The target is a DUF1476 domain-containing protein from Rhizobium. Its binding site is mostly helical, with a hydrophobic patch, a cluster of arginines and an acidic stretch.

Target sequence: MGIIDEREEALEKEYIMKLERSFHIRARRDRMLARWAAELIGRNDFDVYFDEVISAGLLTSGDEKVFKKVLSDLQYADLAIDAQTVREKMEQLLLEAVRSLDEAG

Starting nanobody: DVQLVESGGGLVQPGGSLRLSCAASGRTSSIRVMGWFRQAPGKEREFIGAISLVGGKTYYAVSEKGRFTISRDNSKNTLYLQMNSLRPEDTAVYYCAAITLTDDDDDGDFSPYWGQGTLVTVSS

Here is the predicted structure of the unmutated complex.
Amino acid sequence: MGIIDEREEALEKEYIMKLERSFHIRARRDRMLARWAAELIGRNDFDVYFDEVISAGLLTSGDEKVFKKVLSDLQYADLAIDAQTVREKMEQLLLEAVRSLDEAG
Amino acid sequence: DVQLVESGGGLVQPGGSLRLSCAASGRTSSIRVMGWFRQAPGKEREFIGAISLVGGKTYYAVSEKGRFTISRDNSKNTLYLQMNSLRPEDTAVYYCAAITLTDDDDDGDFSPYWGQGTLVTVSS
């Protein structure tokens, strides 16, 4: 096992950590997203709404499922919030979630 | 550190009913959400419905309204899926899932867990 093998092992470990961190990062983003949307919709059962949102993101294509769920809920509430606004909010909150996880670590 | 075991799958005729069970074991006190998914051959896994253990509220995918009911027995850590008016299109592997929270504050870590699935075949 040479230097190349050690570098390859380190890259594998980093990749696995990114996969695990991905769910934790998405969960942090989804909490903030659910709070933002729940306040706009007027839902006072925030913990239940958050559980609905994070459940939508459980699958491997979870970001799109979360986006569709939140947009649909906003549209059902007759709010003038379009798809682009929701996508921009999700991007903003993803960066904030990454920042909050790094500060905790 | 949460294990999920589905049971109750099998062969059923169109129009029939079936009740699936999902037994949770391990660190079950950390479970926040339990739910059901399914995957038909050649299709993506799809959400059926779930129960939030905060307040016990159930919620369902729009496409499954009216035929499926989710319930939970807290004393047995068991989630149920009652399926009625079954159709050949309901043929799929049915999966139980759970989401745990490892501590109680807003910055807690959430972790997903999946069962191995139980096959439901709807055929005459």

All structures and changes in binding described here are computed; none comes from a measurement. Numbering runs sequentially along each chain, without an antibody scheme. Edited residues always belong to the binder, and each design is built on and compared with the baseline, the best design so far.

## Design 1: R32Q and D109W

Problem: Arg32 in CDR1 forms salt bridges with target Asp47 and Asp51. Asp109 in CDR3 pairs with target Arg28 and touches His24. What happens when both charges go?

Solution: Predicted binding is far weaker, and no reliable pose emerges. Lost salt bridges are a plausible cause, but either edit could be responsible.

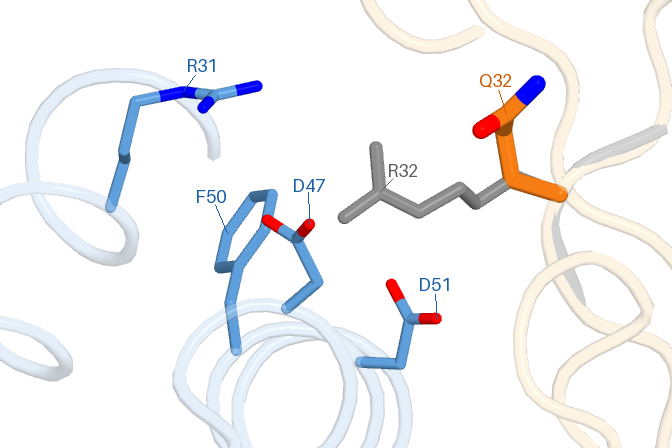
R32Q overlaid on the baseline pose near target Asp47 and Asp51, with the old side chain gray, the new one orange and target residues blue. Only one of the repeated predictions is pictured each time, with dashes for its possible hydrogen bonds; a bond that most other predictions lack is treated as absent in the text.

## Design 2: F110Y and S111G

Problem: Phe110 in CDR3 lies against target Ala27, Arg31, Phe50 and Ile54, while Ser111 grazes Phe23 and His24. How do tyrosine and glycine fare?

Solution: They score far below the baseline, and the binder's placement is uncertain. The hydroxyl may suit this largely nonpolar spot poorly, or glycine may loosen the loop.

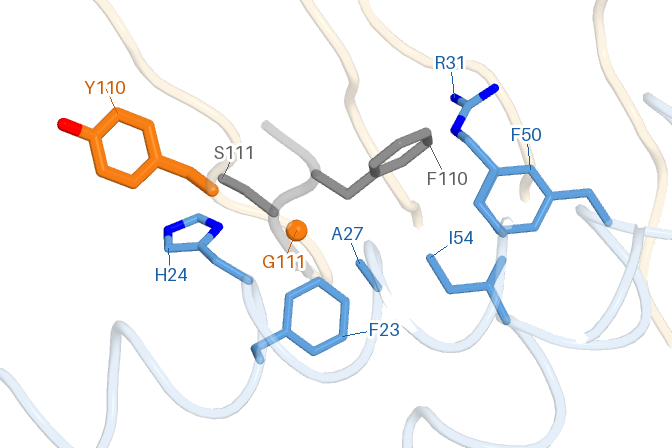
F110Y and S111G overlaid on the baseline pose near target Phe23, Ala27 and Phe50.

## Design 3: S52R and I99N

Problem: Ser52 in CDR2 hydrogen-bonds to target Asp51, and Ile99 in CDR3 touches target Ile54 and Leu58. What do arginine and asparagine change?

Solution: Predicted affinity decreases sharply. There is no dependable pose to inspect, but arginine may crowd serine's place, and polar asparagine probably matches hydrophobic neighbours poorly.

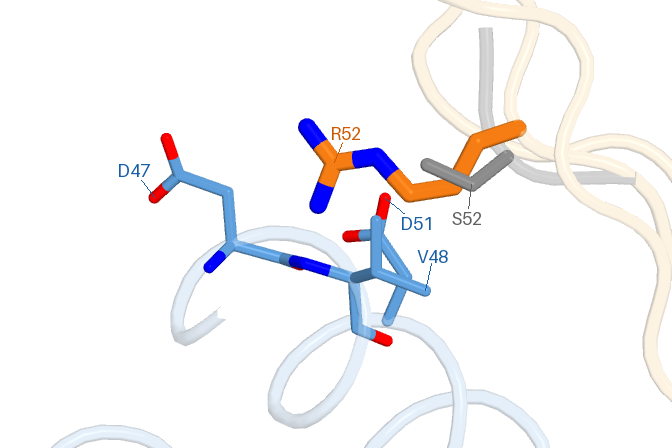
S52R overlaid on the baseline pose near target Asp47, Val48 and Asp51.

## Design 4: S52H and D109Y

Problem: Rings replace Ser52, the partner of target Asp51, and Asp109, which meets target His24 and Arg28. Which way does the prediction move?

Solution: The predicted effect is strongly negative, with no settled pose. Histidine may be too bulky to reproduce serine's hydrogen bond, though its effect is not isolated.

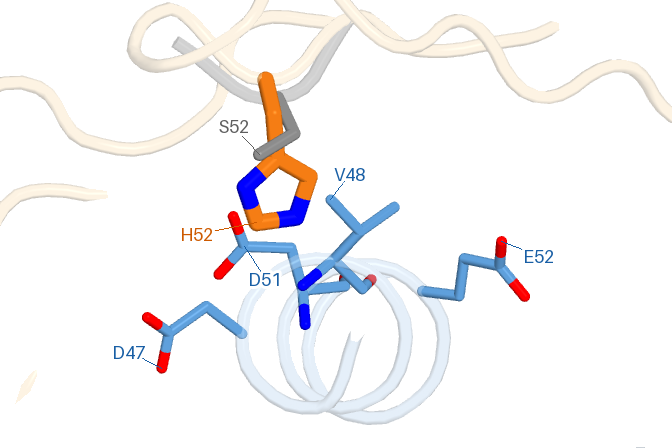
S52H overlaid on the baseline pose near target Asp51 and Glu52.

## Design 5: D106Y and F110H

Problem: The backbone of Asp106 in CDR3 hydrogen-bonds to target Arg31, and Phe110 rests on target Ala27 and Phe50. Do tyrosine and histidine suit these places?

Solution: The calculation heavily disfavors the pair and cannot place the binder reliably. A smaller, more polar ring at 110 may weaken hydrophobic packing.

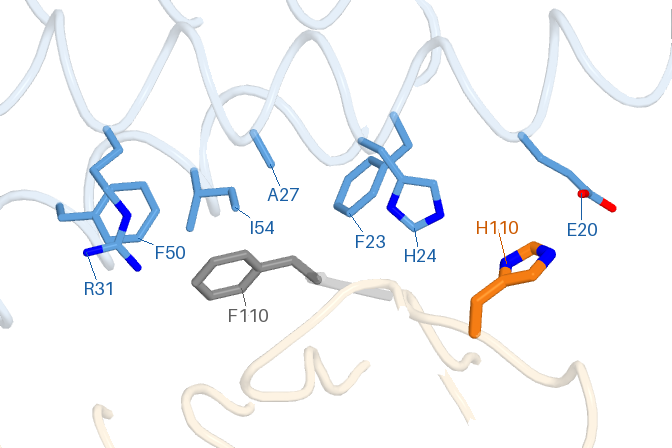
F110H overlaid on the baseline pose near target Ala27, Arg31 and Phe50.

## Design 6: V33L and D109W

Problem: Val33 in CDR1 touches target Asp51, and Asp109 meets target His24 and Arg28. What follows when both grow larger?

Solution: Predicted binding is far stronger, and both edits enter the baseline. Leu33 still touches target Asp51, while Trp109 gives up the salt bridge and lies against target His24 and Leu101. Binder Arg32 also gains target Phe50, and binder Lys57 pairs with target Glu52. The broad indole may bury enough surface to repay the lost charge pair, although Leu33 could also contribute.

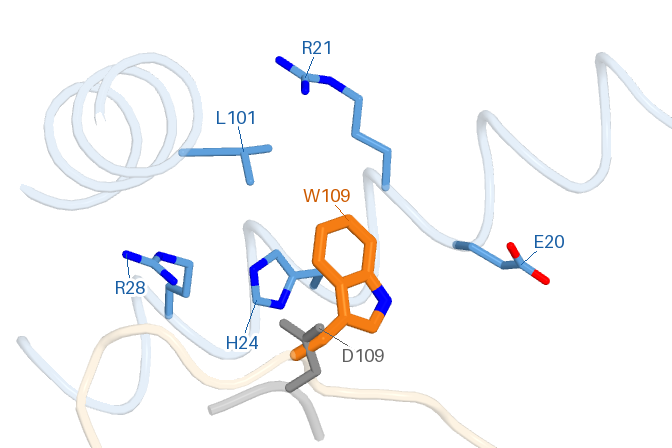
D109W beside target His24, Arg28 and Leu101.

## Design 7: R32Q and I99V

Problem: Arg32 bridges target Asp47 and Asp51, and Ile99 now touches target Phe23, Leu58 and Leu59. How do shorter side chains compare?

Solution: This design scores far below the baseline and lacks a trustworthy pose. It shares R32Q with design 1, which casts suspicion on losing arginine's salt bridges.

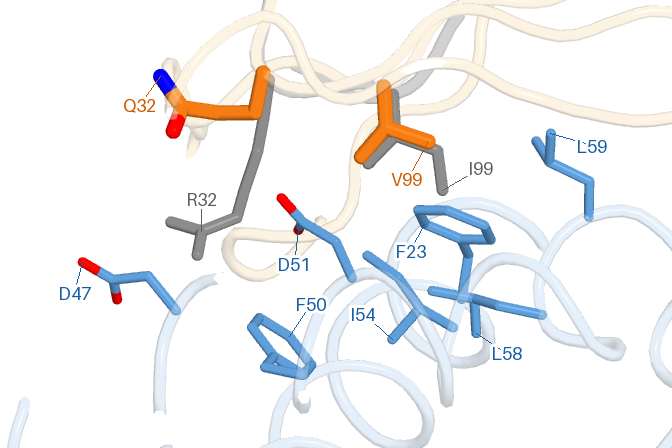
R32Q and I99V overlaid on the baseline pose near target Asp47, Asp51 and Leu58.

## Design 8: I99V and T102I

Problem: Ile99 contacts target Phe23, Leu58 and Leu59, whereas Thr102 in CDR3 has no steady partner. What do valine and isoleucine do?

Solution: Predicted affinity decreases. Val99 keeps target Phe23 and Leu59 but loses Leu58, perhaps through shorter reach, and Ile102 finds no lasting contact. The milder drop suggests that R32Q adds to the damage in design 7.

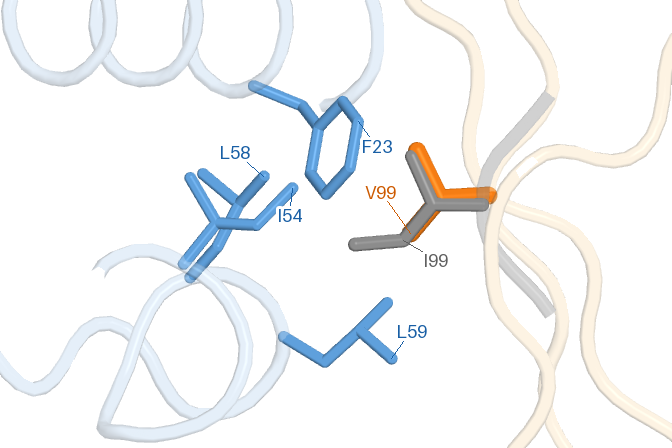
I99V beside target Phe23, Leu58 and Leu59.

## Design 9: S52R and F110E

Problem: Ser52 hydrogen-bonds to target Asp51, and Phe110 nestles among target Phe23, His24, Ala27, Arg31 and Phe50. What if both become charged?

Solution: Predicted binding is weaker. The binder adopts another pose, with Arg52 pairing with target Glu12 and Glu110 making a backbone hydrogen bond to target Tyr15. The charges probably fit the original site poorly.

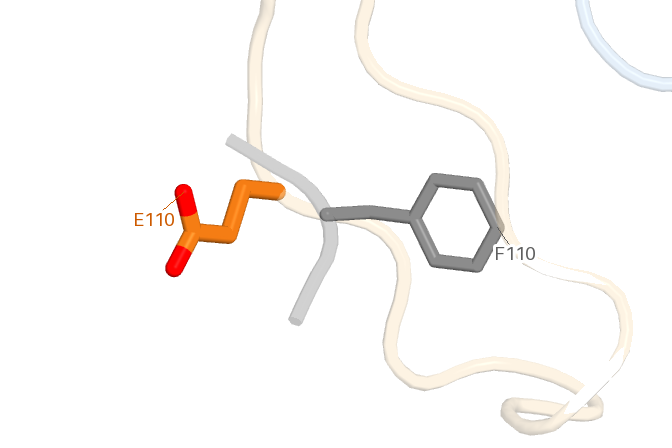
F110E, with the earlier binder overlaid on the new pose.

## Design 10: Y59D and F110L

Problem: Tyr59 in CDR2 covers target Asp51, Glu52 and Ser55, while Phe110 sits among target Phe23, Arg31 and Phe50. What comes of replacing both rings?

Solution: The predicted effect is large and negative. Asp59 only brushes target Ser55 and Ala56, and Leu110 loses packing against target His24 and Arg31. Less buried surface and an acid near the acidic stretch are likely costs.

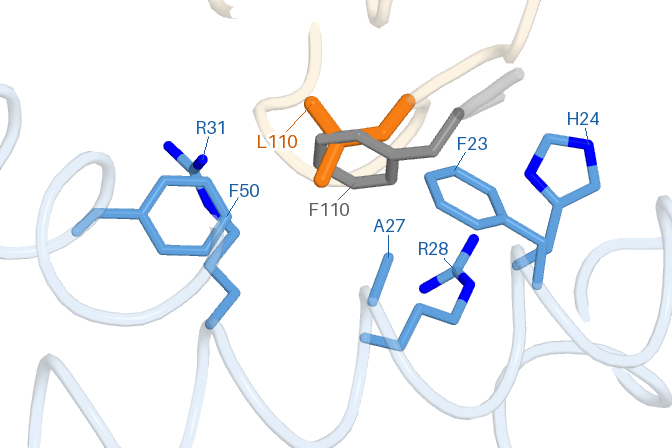
F110L beside target Phe23, Ala27, Arg31 and Phe50.

## Design 11: R32H and W109Y

Problem: Arg32 pairs with target Asp47 and Asp51, and Trp109 touches target His24 and Leu101. How do histidine and tyrosine compare?

Solution: They are strongly disfavored by the calculation, leaving the pose uncertain. Mostly neutral histidine probably cannot replace the salt bridges, and tyrosine offers less surface than tryptophan.

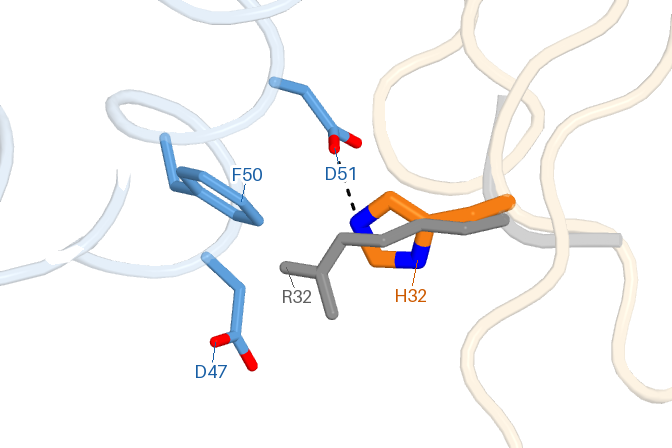
R32H beside target Asp47, Phe50 and Asp51.

## Design 12: D106E and P112M

Problem: Asp106 has backbone hydrogen bonds to target Arg28 and Arg31 and a salt bridge to Arg35. Pro112 in CDR3 touches target Phe23. What does extra length do?

Solution: Predicted affinity increases, and both edits are carried forward. Glu106 keeps the same partners, while Met112 reaches target Leu58 as well as Phe23. Binder framework residues Phe37 and Phe47 also gain Leu58, although Phe37 leaves target Leu59 and Thr60. Fuller packing around Leu58 may explain the gain, but neither edit is tested alone.

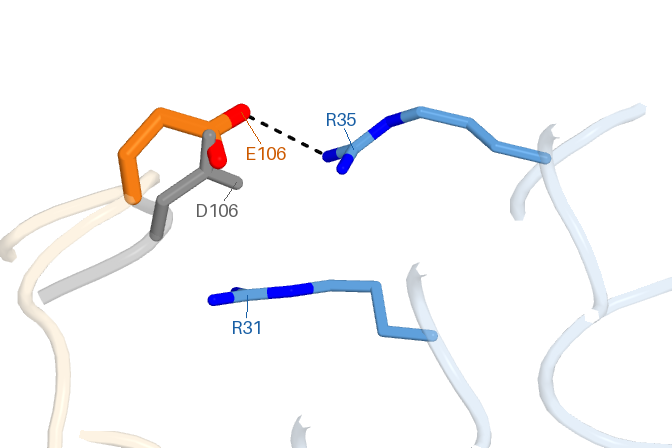
D106E beside target Arg31 and Arg35.

## Design 13: K57G and D103I

Problem: Lys57 in CDR2 forms a salt bridge with target Glu52, and Asp103 in CDR3 has no steady contact. Does removing their charges matter?

Solution: Predicted binding is essentially unchanged, so the baseline stays. Neither new residue holds a contact, suggesting that this salt bridge adds little, as is common for exposed charge pairs.

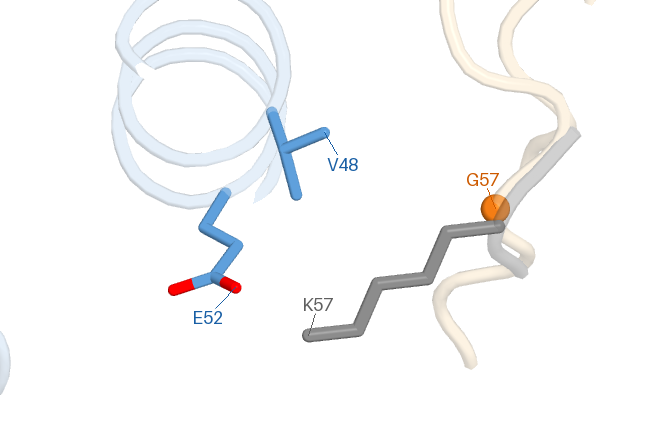
K57G beside target Val48 and Glu52.

## Design 14: Y59A and G108D

Problem: Tyr59 lies over target Asp51, Glu52 and Ser55, and Gly108 in CDR3 skims target His24 and Arg28. What do alanine and aspartate bring?

Solution: Predicted affinity decreases steeply, and no reliable pose is found. Alanine probably forfeits the ring's packing, and aspartate may strain a turn that glycine allows.

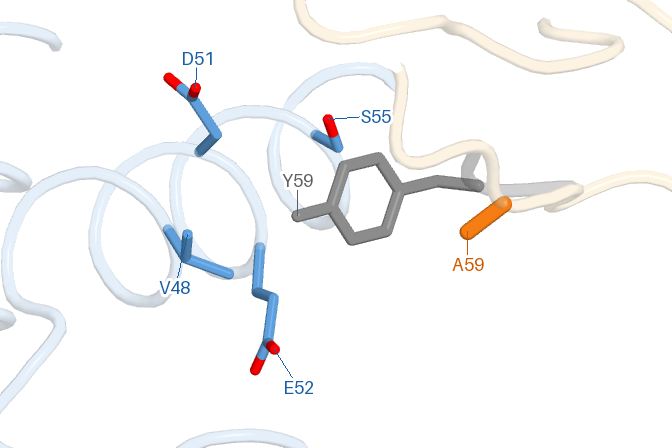
Y59A overlaid on the baseline pose near target Asp51, Glu52 and Ser55.

## Design 15: F110Y and S111G

Problem: Phe110 now touches target Phe23, His24, Ala27, Arg28, Arg31 and Phe50, and Ser111 grazes Phe23. How does this pair fare on the present baseline?

Solution: It scores far below the baseline. Tyr110 keeps those contacts and adds a hydrogen bond to target Arg31, but binder Glu106 loses target Arg31 and Arg35. The hydroxyl or the flexible glycine may disturb the loop's other interactions.

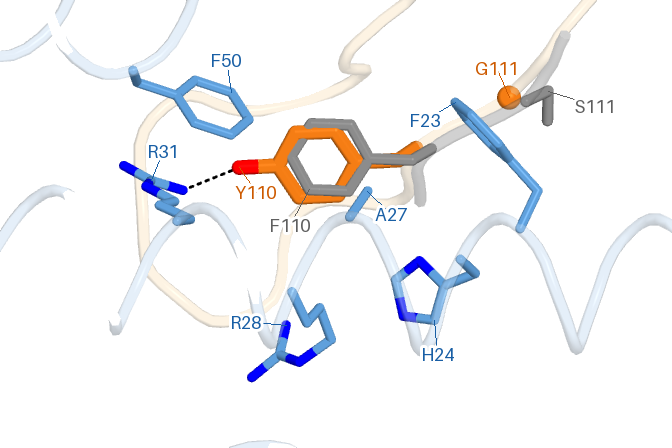
F110Y and S111G beside target Phe23, His24 and Arg31.

## Design 16: E106Y and M112L

Problem: Glu106 engages target Arg28, Arg31 and Arg35, and Met112 spans target Phe23 and Leu58. What happens with tyrosine and leucine?

Solution: Predicted binding is much weaker. Tyr106 rests on target Arg28 and hydrogen-bonds to target Ser100, but the salt bridge is gone, and Leu112 misses Leu58. Both charge and reach may matter.

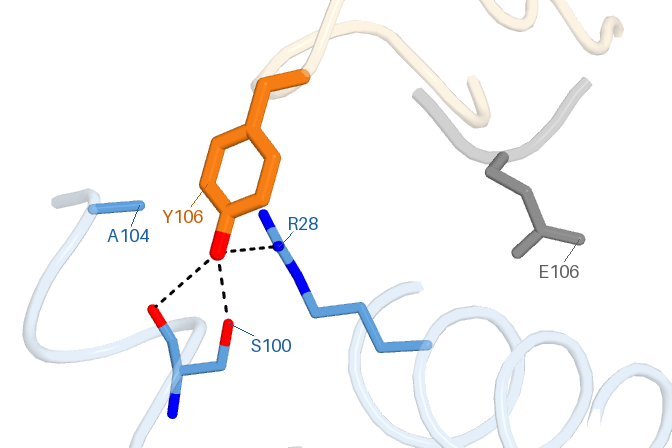
E106Y near target Arg28 and Ser100, with the earlier binder overlaid on the new pose.

## Design 17: R32I and V54A

Problem: Arg32 bridges target Asp47 and Asp51, and Val54 in CDR2 touches that same Asp47. How do isoleucine and alanine perform?

Solution: The calculation strongly disfavors them and yields no dependable pose. Isoleucine cannot pair with acids, a likely cost in line with the other Arg32 replacements.

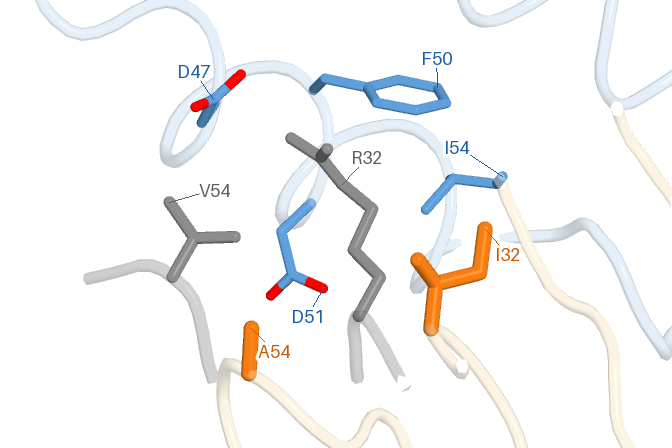
R32I and V54A beside target Asp47, Phe50 and Asp51.

## Design 18: Y59Q and M112V

Problem: Tyr59 covers target Asp51, Glu52 and Ser55, and Met112 touches target Phe23 and Leu58. What do glutamine and valine change?

Solution: The predicted effect is strongly negative. The pose shifts, putting Gln59 against target Leu58 and Lys65, and Val112 against target Glu20 and Phe23. Smaller side chains may no longer hold the original alignment.

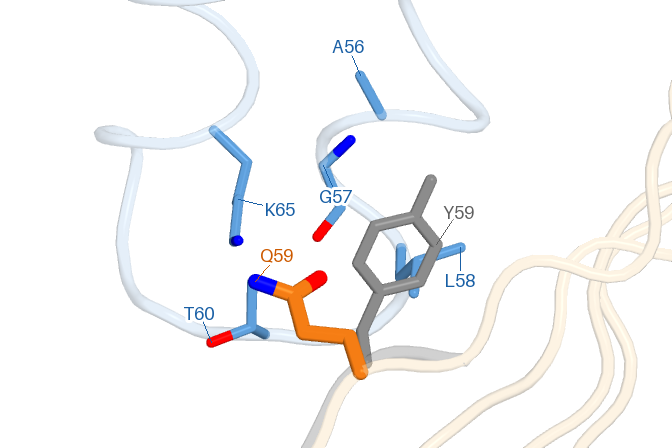
Y59Q near target Leu58 and Lys65, with the earlier binder overlaid on the new pose.

## Design 19: L33D and W109F

Problem: Leu33 touches target Asp51, and Trp109 lies against target His24 and Leu101. Do aspartate and phenylalanine suit them?

Solution: Predicted affinity decreases greatly, and the placement is uncertain. Asp33 may repel target Asp51, and phenylalanine may cover too little surface.

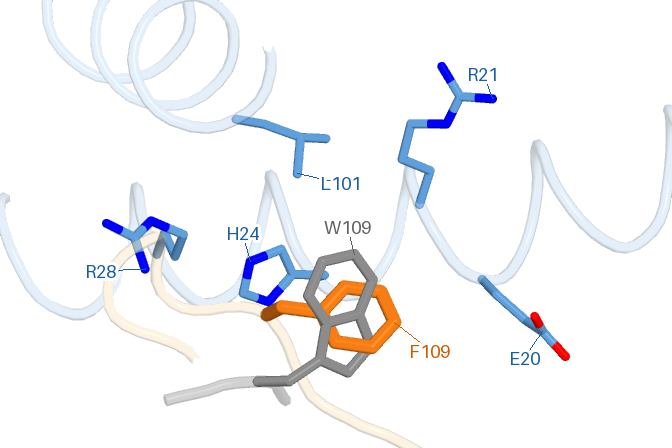
W109F overlaid on the baseline pose near target His24 and Leu101.

## What the predictions favor

Design 12 is the best overall. It carries V33L, D106E, D109W and P112M, scores far above the start and has a confidently modelled interface.

Final sequence: DVQLVESGGGLVQPGGSLRLSCAASGRTSSIRLMGWFRQAPGKEREFIGAISLVGGKTYYAVSEKGRFTISRDNSKNTLYLQMNSLRPEDTAVYYCAAITLTDDDEDGWFSMYWGQGTLVTVSS

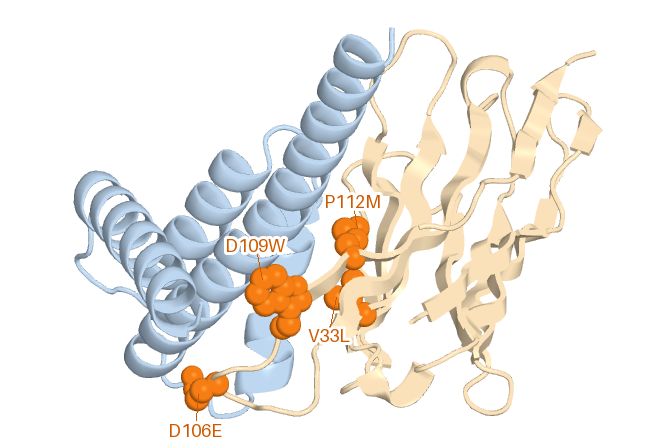
The final complex, with the target pale blue, the binder pale orange and side chains that differ from the start as orange spheres.

Because the edits come in pairs, preferences at single positions are inferences. Against the target's acidic stretch, the predictions favor binder Arg32 for salt bridges to Asp47 and Asp51, supported by nonpolar Leu33, small hydrogen-bonding Ser52 and aromatic Tyr59. Facing the target's arginines, they favor an acid at binder position 106.

For hydrophobic packing, they favor binder Trp109 against target His24 and Leu101, binder Phe110 against target Ala27 and Phe50, and binder Ile99 and Met112 reaching target Phe23 and Leu58.

The changes to avoid, by these predictions, are neutralizing binder position 32, adding acids at 33 or 59, enlarging 52, making 110 polar and shrinking the packing side chains. The salt bridge from binder Lys57 appears dispensable.